Fitting a nanobody to a MarR-type protein from Litorimonas

An arginine, long and positively charged, sat in a loop beside a helical patch of tyrosine, leucine and isoleucine. This was the site the nanobody faced on its target, an HTH marR-type domain-containing protein from Litorimonas. All structures and binding effects described here were predicted by computer, not measured at the bench.

Target sequence: MSATETIFAPRLVAVTDCPRPQPKKPSRDRQSRKDSLAFWHRVTLQTVRSDAPDLSARQLAMLMTIYLEDGPHTVRSLAKHLDVTKAAISRATDSLCKIGYIERKPDHRDKRSVILARTSAGIHFLSEFADIIQSERS

Starting nanobody: QVQLVESGGGLVQPRGSLRLSCAASGFTSDILFISWYRQAPGKEREMVSTIFYSDGSTNYSDSVKGRFTISRDNAKNTVYLHMNSLKPEDTAVYYCNALSSSSTPWGQGTQVTVSS

Co-folded model of the target and the binder:
């Protein structure tokens, strides 16, 4: 008897006196995700249309880390930063060196280590990549 | 946004010197690095020199190493290109470019002409 009447009371409290939780902006979240994918799609299309070599996601992330974050950068520090093996970083280093986007320099503090340094070609590539990103924002 | 204005170009004789200036304004704390580029008539634009804002490290193309020096005056938000031992092949329009977190602006360019 009492339990049944208590159930009917919550409807009134939930509707009128407590603000209903606003819908979490998930209605905009779906549209925002489509806009983000469309933006990235345009960026990747322009990248493919360029004369620049294709970079893997790992190579691009590593390259941007070397150029946008403070050094010194080593295979060990990049492996930790990207959370991948040193062997994977070493292979990406070889590829980026071959195309000229980074170069190896001696680490004077540790002769068993090398510093991964910036190059003119890498600077130019990142400046052009940044231009593509800017041109596709709207 | 960041805006860039170049100055200091002109006519100079071979083995002469010039100093170019790239004055930055606006959200200059967003700048990651500034580069000088040049473009000669009928040629592609090429990178000349770069200075990184975080650690002051510099980079030079092989064609200018030992002759050009890039520097920055933090108080004036100005990057300089000191050009020495100028050659006719250095004749070009020189542009500065900034990579910043918000934009990649270019200046309007300044003409450098090396002739005898």
């Amino acid at each position: 008897m009492s339990a049944t009447e208590t159930i009917f009371a919550p409807r009134l409290v939930a509707v009128t006196d407590c603000p209903r939780p606003q819908p979490k902006k998930p209605s905009r979240d779906r549209q925002s995700r489509k806009d983000s994918l469309a933006f990235w799609h345009r960026v990747t299309l322009q990248t493919v249309r360029s004369d620049a070599p294709d970079l893997s996601a790992r190579q691009l992330a590593m390259l941007m880390t070397i150029y946008l974050e403070d050094g010194p950068h080593t295979v060990r520090s990049l492996a930790k930063h990207l959370d991948v093996t040193k062997a994977a970083i070493s292979r990406a280093t070889d590829s980026l060196c071959k195309i000229g986007y980074i170069e190896r320099k001696p680490d004077h503090r540790d002769k068993r280590s090398v510093i991964l340094a910036r190059t003119s070609a890498g600077i130019h590539f990142l400046s052009e990549f940044a231009d593509i990103i800017q041109s596709e924002r709207s | 946004q960041v805006q860039l204005v170049e100055s200091g170009g002109g006519l100079v004789q071979p083995r002469g010197s010039l100093r170019l200036s790239c004055a930055a304004s606006g959200f200059t704390s967003d700048i990651l690095f500034i580069s000088w580029y040049r473009q000669a008539p009928g040629k592609e634009r090429e990178m000349v020199s770069t200075i990184f804002y975080s650690d002051g490290s510099t980079n030079y193309s092989d064609s200018v190493k030992g002759r050009f020096t890039i520097s920055r005056d933090n108080a004036k938000n100005t990057v300089y290109l000191h050009m020495n031992s100028l050659k006719p092949e250095d004749t070009a329009v020189y542009y500065c470019n900034a990579l910043s977190s918000s934009s990649t602006p270019w200046g309007q360019g300044t003409q450098v002409t090396v002739s005898s």

Numbering runs sequentially along each chain and follows no antibody scheme. At the start, the binder's CDR2 met target Tyr67, Asp70, Arg118, Ser120 and Ile123, while CDR3 reached target Ala130, Asp131 and Arg137. Each variant was made from the template, meaning the best design up to that point.

1. Phe52→Glu in CDR2 was paired with Thr104→Lys in CDR3. The phenylalanine had rested against target Tyr67, Arg118 and Ile123, while the threonine touched target Ala130 and hydrogen-bonded to Asp131. The predicted effect was strongly negative, and no reliable binding pose emerged. Putting a charge against a largely nonpolar patch was a plausible cause, though the two mutations were not separated.

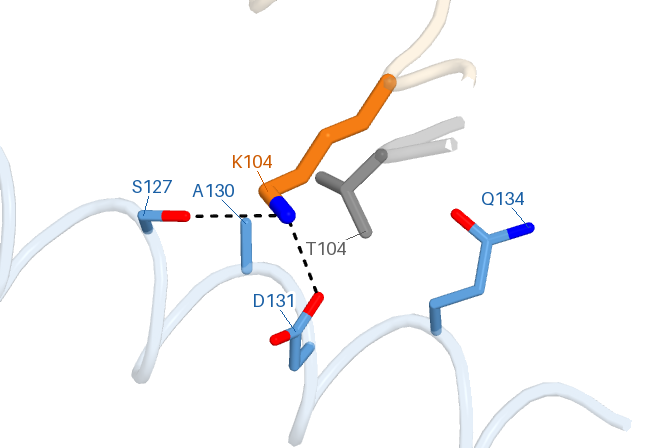
Thr104→Lys near target Ser127, Ala130, Asp131 and Gln134, with the old side chain gray, the new one orange and target residues blue. The close-ups each come from a single predicted structure, whose polar contacts are dashed; the text counts only contacts that most of the models share.

2. Asp55→Trp replaced a CDR2 residue that only grazed target Arg118. This had a large negative predicted effect. The nanobody could no longer be placed with confidence, perhaps because the loop had no room for an indole there.

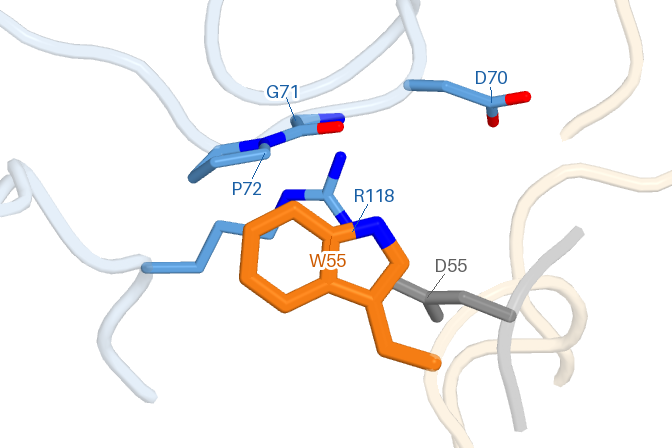
Asp55→Trp beside target Asp70, Gly71, Pro72 and Arg118.

3. Ser103→Tyr enlarged a CDR3 residue that lightly brushed target Gln134. The predicted effect was positive, and this variant became the template. The tyrosine also just brushed Gln134. Elsewhere, binder Met47 gained contact with target His124, binder Asp55 came near the like-charged target Asp70, and binder Thr104 lost both its contacts. These shifts did not clearly explain the gain.

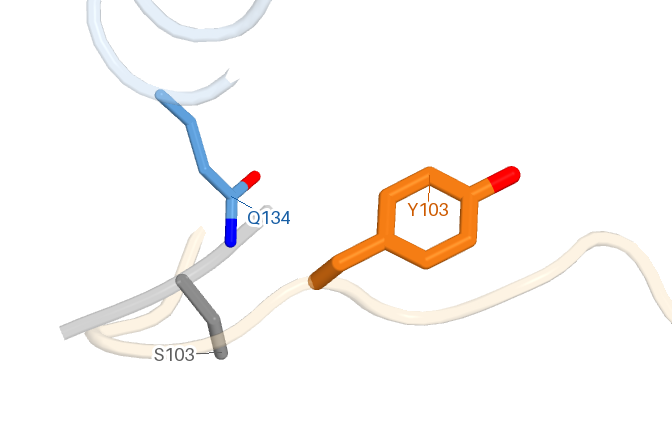
Ser103→Tyr with target Gln134.

4. Phe52→Gln and Tyr103→Trp changed both the ring lying on target Tyr67, Arg118 and Ile123 and the one near target Gln134. Together their predicted effect was sharply negative, leaving no trustworthy model of the complex. Glutamine probably could not replace a broad aromatic face, although the tryptophan may have contributed.

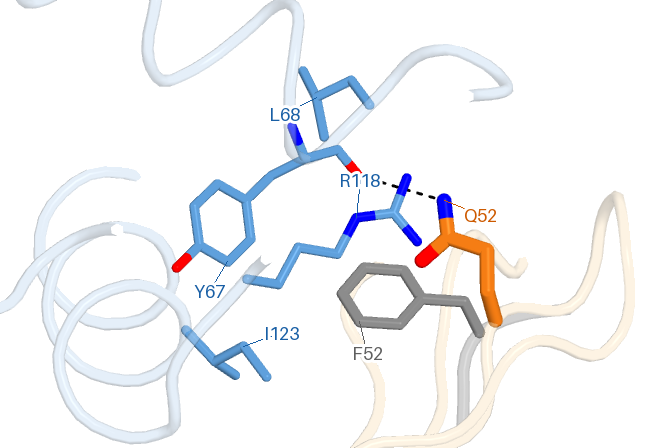
Phe52→Gln among target Tyr67, Leu68, Arg118 and Ile123.

5. Leu32→Phe altered a CDR1 contact with target Leu68, and Thr104→Ser altered a residue now without a steady partner. The predicted effect was neutral, so the template stayed. Phenylalanine kept the Leu68 contact, and serine skimmed target Gln134. Binder Tyr37 gained a hydrogen bond to target Ser127, while the approaches to target His124 and Asp70 gained in variant 3 disappeared. The larger side chain seemed to do much the same job as leucine.

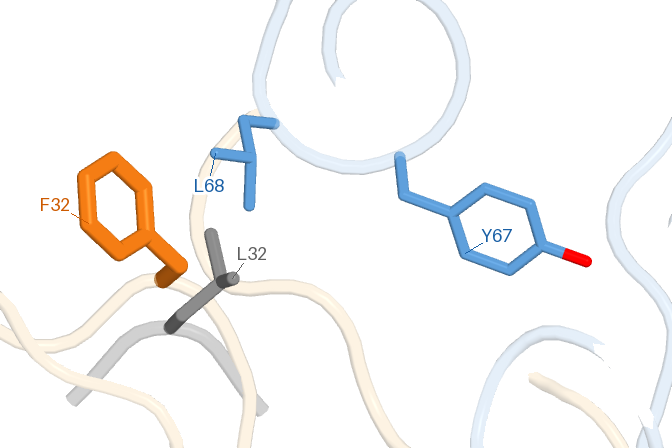
Leu32→Phe next to target Tyr67 and Leu68.

6. Phe52→Tyr added a hydroxyl to the ring contacting target Tyr67, Arg118 and Ile123. Predicted binding was essentially unchanged, and the mutation was not kept. The tyrosine hydrogen-bonded to the Tyr67 backbone and stayed against Arg118, but left Ile123. Binder Asp55 and Ser57 lost a salt bridge and a hydrogen bond, respectively, to Arg118, and binder Leu99 lost its packing against target Ala130. Gains and losses may have cancelled.

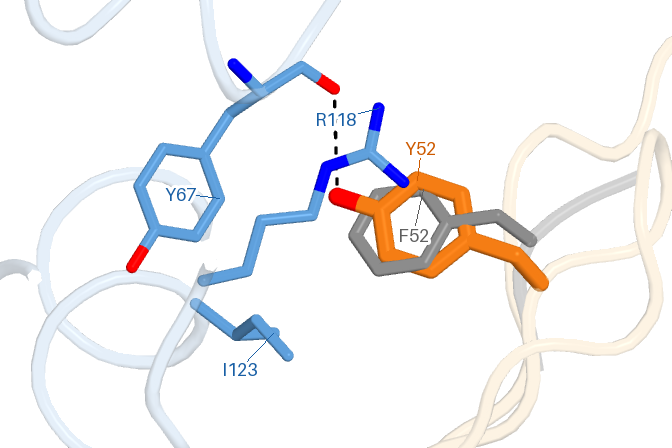
Phe52→Tyr with target Tyr67, Arg118 and Ile123.

7. Phe52→Leu came with Asp55→Gly. The ring had covered target Tyr67, Arg118 and Ile123, and the aspartate had formed a salt bridge with Arg118 while lying near target Asp70. A strongly negative effect was predicted. The nanobody adopted a different pose, with the leucine on target Ala130 and the glycine just reaching Asp131 and Gln134. Losing the ring, loosening the loop or both may have dislodged CDR2.

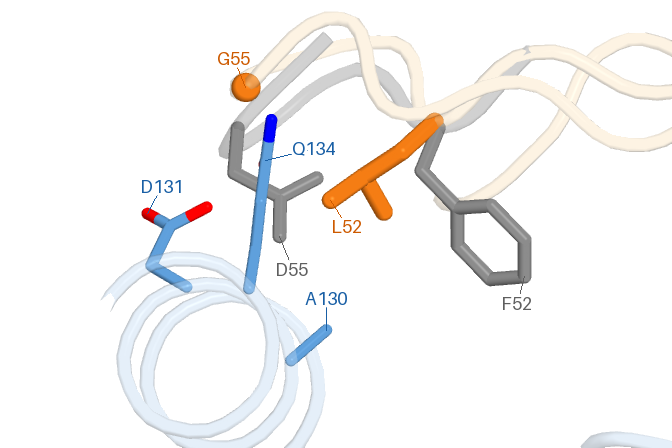
Phe52→Leu and Asp55→Gly near target Ala130, Asp131 and Gln134, with the old binder overlaid on the new pose.

8. Phe52→Tyr, at the ring facing target Tyr67, Arg118 and Ile123, was combined with Asn59→Leu in CDR2. The asparagine had hydrogen-bonded to target Ser120 and the Arg118 backbone, and touched Thr119 and Ile123. Here the predicted effect was positive, and both mutations entered the template. The leucine lay against Arg118 and Ile123, as did the tyrosine, which also hydrogen-bonded to Arg118 and the Tyr67 backbone. Binder Tyr37 gained a bond to target Ser127, and binder Asp55 drew away from target Asp70, though binder Met47 and Thr50 lost some packing. Since the tyrosine alone had been neutral, leucine apparently made the difference, perhaps by covering the isoleucine and the arginine's hydrocarbon stem.

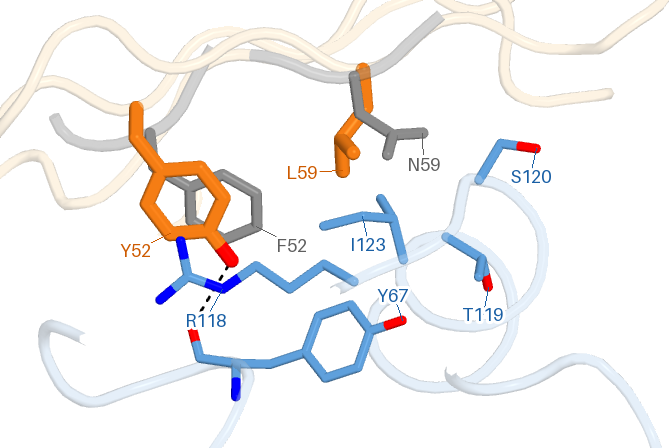
Asn59→Leu and Phe52→Tyr with target Tyr67, Arg118, Thr119, Ser120 and Ile123.

9. Leu32→Phe and Thr104→Ser were repeated on the new template, where the leucine touched target Leu68 and the threonine had no stable contact. The predicted effect was negligible, and neither was retained. As before, phenylalanine met Leu68 and serine grazed target Gln134, which apparently added little.

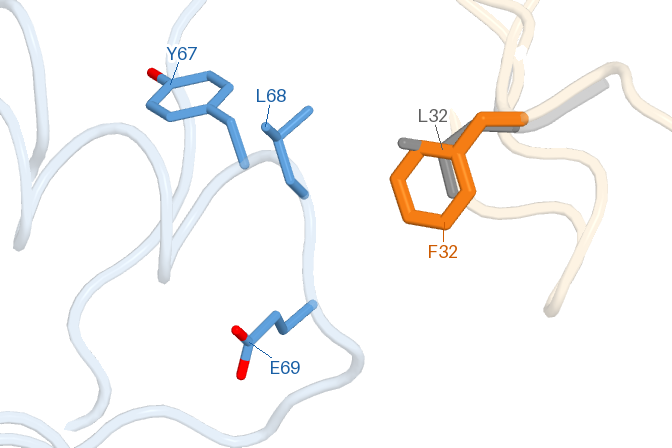
Leu32→Phe beside target Tyr67, Leu68 and Glu69.

10. Leu32→Val shortened the side chain on target Leu68, while Tyr52→Trp enlarged the ring engaging target Tyr67, Arg118 and Ile123. The pair came out neutral in the prediction and was set aside. Valine still reached Leu68. Tryptophan kept the packing and the Tyr67 backbone bond, but not the hydrogen bond to Arg118. Binder Leu59 shifted from target Ile123 to Thr119, and binder Asp55 neared target Asp70 again. Both replacements seemed to preserve the main contacts.

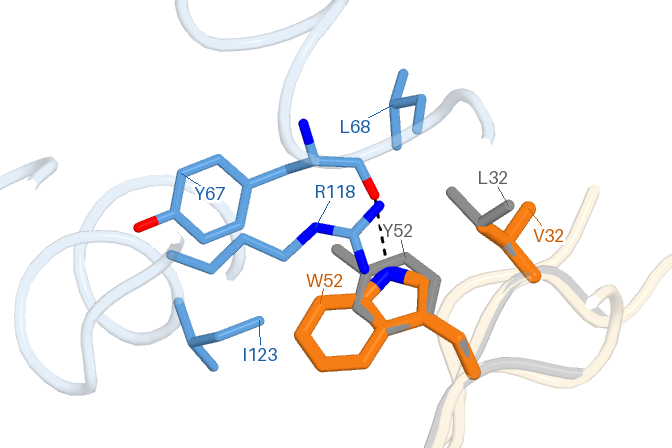
Tyr52→Trp and Leu32→Val with target Tyr67, Leu68, Arg118 and Ile123, the old binder superimposed on the new pose.

11. Leu32→Phe, at the contact with target Leu68, was joined by Leu99→Tyr, at a CDR3 position only marginally touching target Leu68 and Ala130. The predicted effect was negative. The phenylalanine now spread over target Leu68, Glu69 and Asp70, and the tyrosine also pressed on Leu68. Because Leu32→Phe had been tolerated earlier, suspicion fell on the tyrosine, or on two rings crowding one leucine.

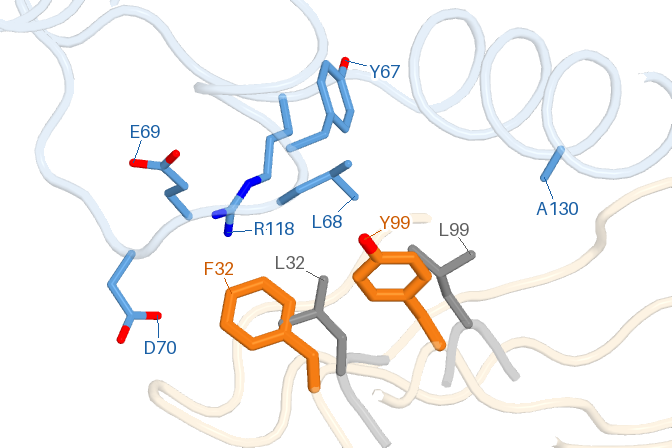
Leu32→Phe and Leu99→Tyr around target Leu68, Glu69, Asp70 and Ala130.

12. Thr104→Ser was tested alone, at a position with no lasting target contact. No appreciable effect was predicted, and the template stood. Serine found no steady partner either, so the missing methyl group probably mattered little.

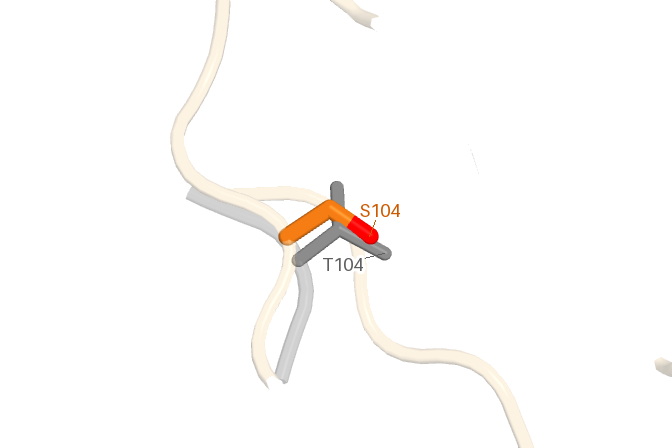
Thr104→Ser, with no target residue near enough to be drawn.

13. Leu59→Asp put a carboxylate where leucine had leaned on target Arg118 and Ile123. The predicted effect was severely negative, with no dependable pose. Although an arginine was nearby, the likely cost of losing nonpolar contact and stripping water from a charge seemed to outweigh any attraction.

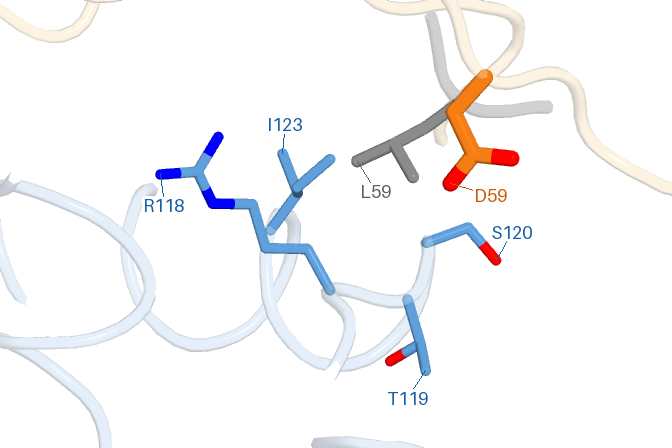
Leu59→Asp facing target Arg118, Thr119, Ser120 and Ile123.

14. Tyr52→Asp replaced the ring that bonded to target Tyr67 and Arg118 and covered Ile123, while Tyr103→Leu replaced one now resting on target Gln134. The prediction showed a large negative effect. Aspartate formed a salt bridge with Arg118 but kept none of the ring's other contacts, whereas leucine still met Gln134. Binder Ser54 lost its hydrogen bond to target Asp70, and binder Phe33, Thr50 and Leu59 gained some packing. An ion pair was probably a poor substitute for the aromatic surface, though the leucine could have shared the blame.

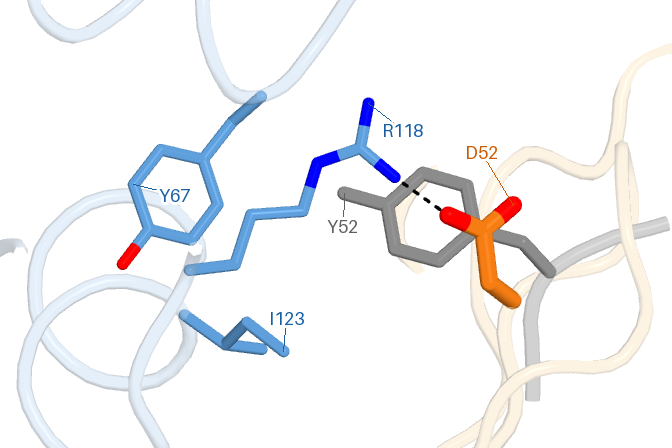
Tyr52→Asp with target Tyr67, Arg118 and Ile123.

15. Tyr52→Trp and Leu59→Asp changed two residues lying against target Arg118 and Ile123, the first also bonded to the target's Tyr67 backbone. Their predicted effect was strongly negative, and the complex had no well-defined arrangement. Aspartate was the likely cause, since it had done the same alone and tryptophan had been tolerated in variant 10.

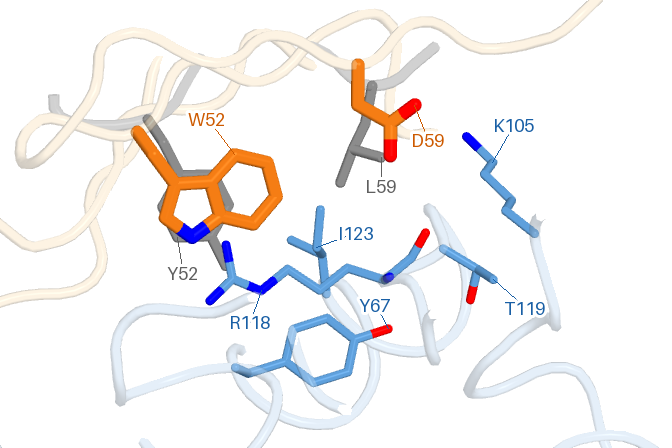
Tyr52→Trp and Leu59→Asp near target Tyr67, Arg118, Thr119 and Ile123.

16. Phe33→Trp enlarged a CDR1 ring that touched target Ile123, and Tyr52→Trp enlarged the one on target Tyr67, Arg118 and Ile123. A positive effect was predicted, making this the template. Binder Trp33 spanned target Tyr67, Leu68 and Ile123, while binder Trp52 kept the Tyr67 backbone bond and the packing against Arg118 and Ile123. Binder Thr50 regained Ile123 as binder Leu59 left it, and binder Asp55 came against target Asp70. The wider nonpolar coverage by Trp33 was a plausible source of the gain, but that mutation was never tested alone.

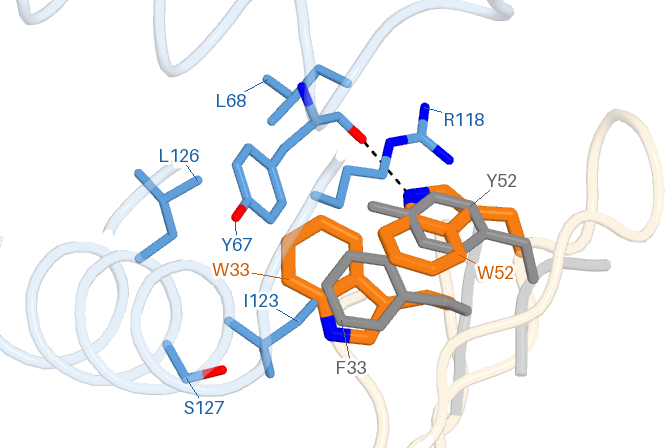
Tyr52→Trp and Phe33→Trp among target Tyr67, Leu68, Arg118, Ile123 and Leu126.

17. Asp55→Asn removed the charge from a side chain touching the similarly charged target Asp70. The predicted effect was neutral, and aspartate stayed. Asparagine kept the contact without pairing two negative charges, which suggested that their repulsion had cost little.

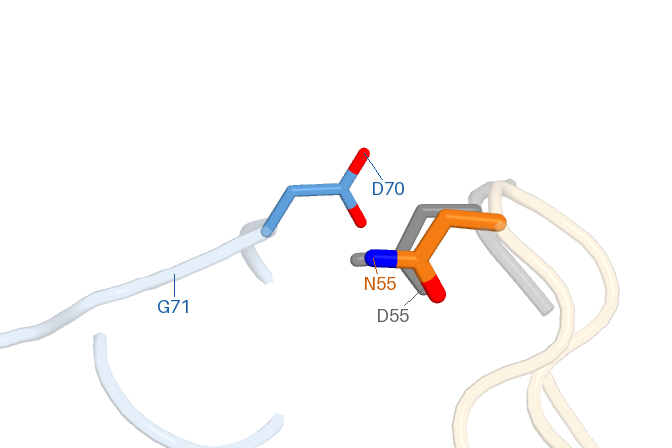
Asp55→Asn beside target Asp70 and Gly71.

The best design overall was variant 16, carrying Phe33→Trp, Phe52→Trp, Asn59→Leu and Ser103→Tyr relative to the start. Its predicted binding was far better than the starting nanobody's, and its interface was modelled with confidence.

Final nanobody: QVQLVESGGGLVQPRGSLRLSCAASGFTSDILWISWYRQAPGKEREMVSTIWYSDGSTLYSDSVKGRFTISRDNAKNTVYLHMNSLKPEDTAVYYCNALSSSYTPWGQGTQVTVSS

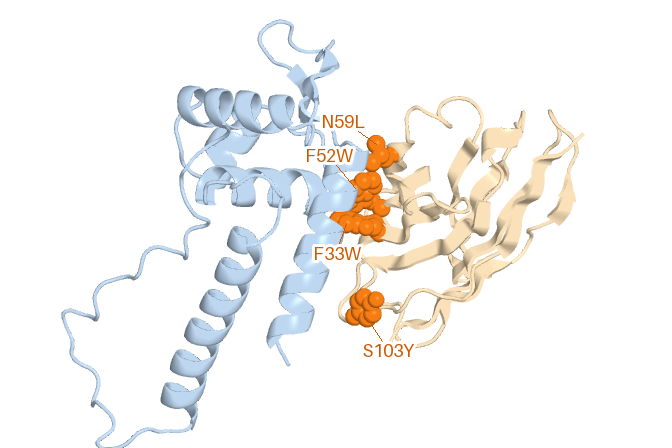
The final complex, with the target pale blue, the binder pale orange and side chains that differ from the start as orange spheres.

The predictions favored a binder that covered target Tyr67, Leu68, Arg118 and Ile123 with aromatic and nonpolar side chains, chiefly from binder positions 33, 52 and 59. Position 52 accepted phenylalanine, tyrosine or tryptophan, the last two adding a bond to the target backbone, and the best combination had tryptophan at both 33 and 52. Leucine was preferred at 59, even at the cost of asparagine's hydrogen bonds. Tyrosine was favored over serine at 103, ending against target Asp131, although the reason remained unclear. Binder Met47 and Thr50 supplied further packing, and binder Ser54 hydrogen-bonded to target Asp70.

The models were more permissive at the edges, accepting leucine, valine or phenylalanine at binder position 32, aspartate or asparagine at 55, and threonine or serine at 104. They disfavored tryptophan at 55, the pairing of Phe32 with Tyr99, and every variant lacking a ring at 52, though each of those carried a second mutation. Above all, they disfavored the variants with an acid at 52 or 59: target Arg118 appeared to serve better as a surface to pack against than as a charge to neutralize.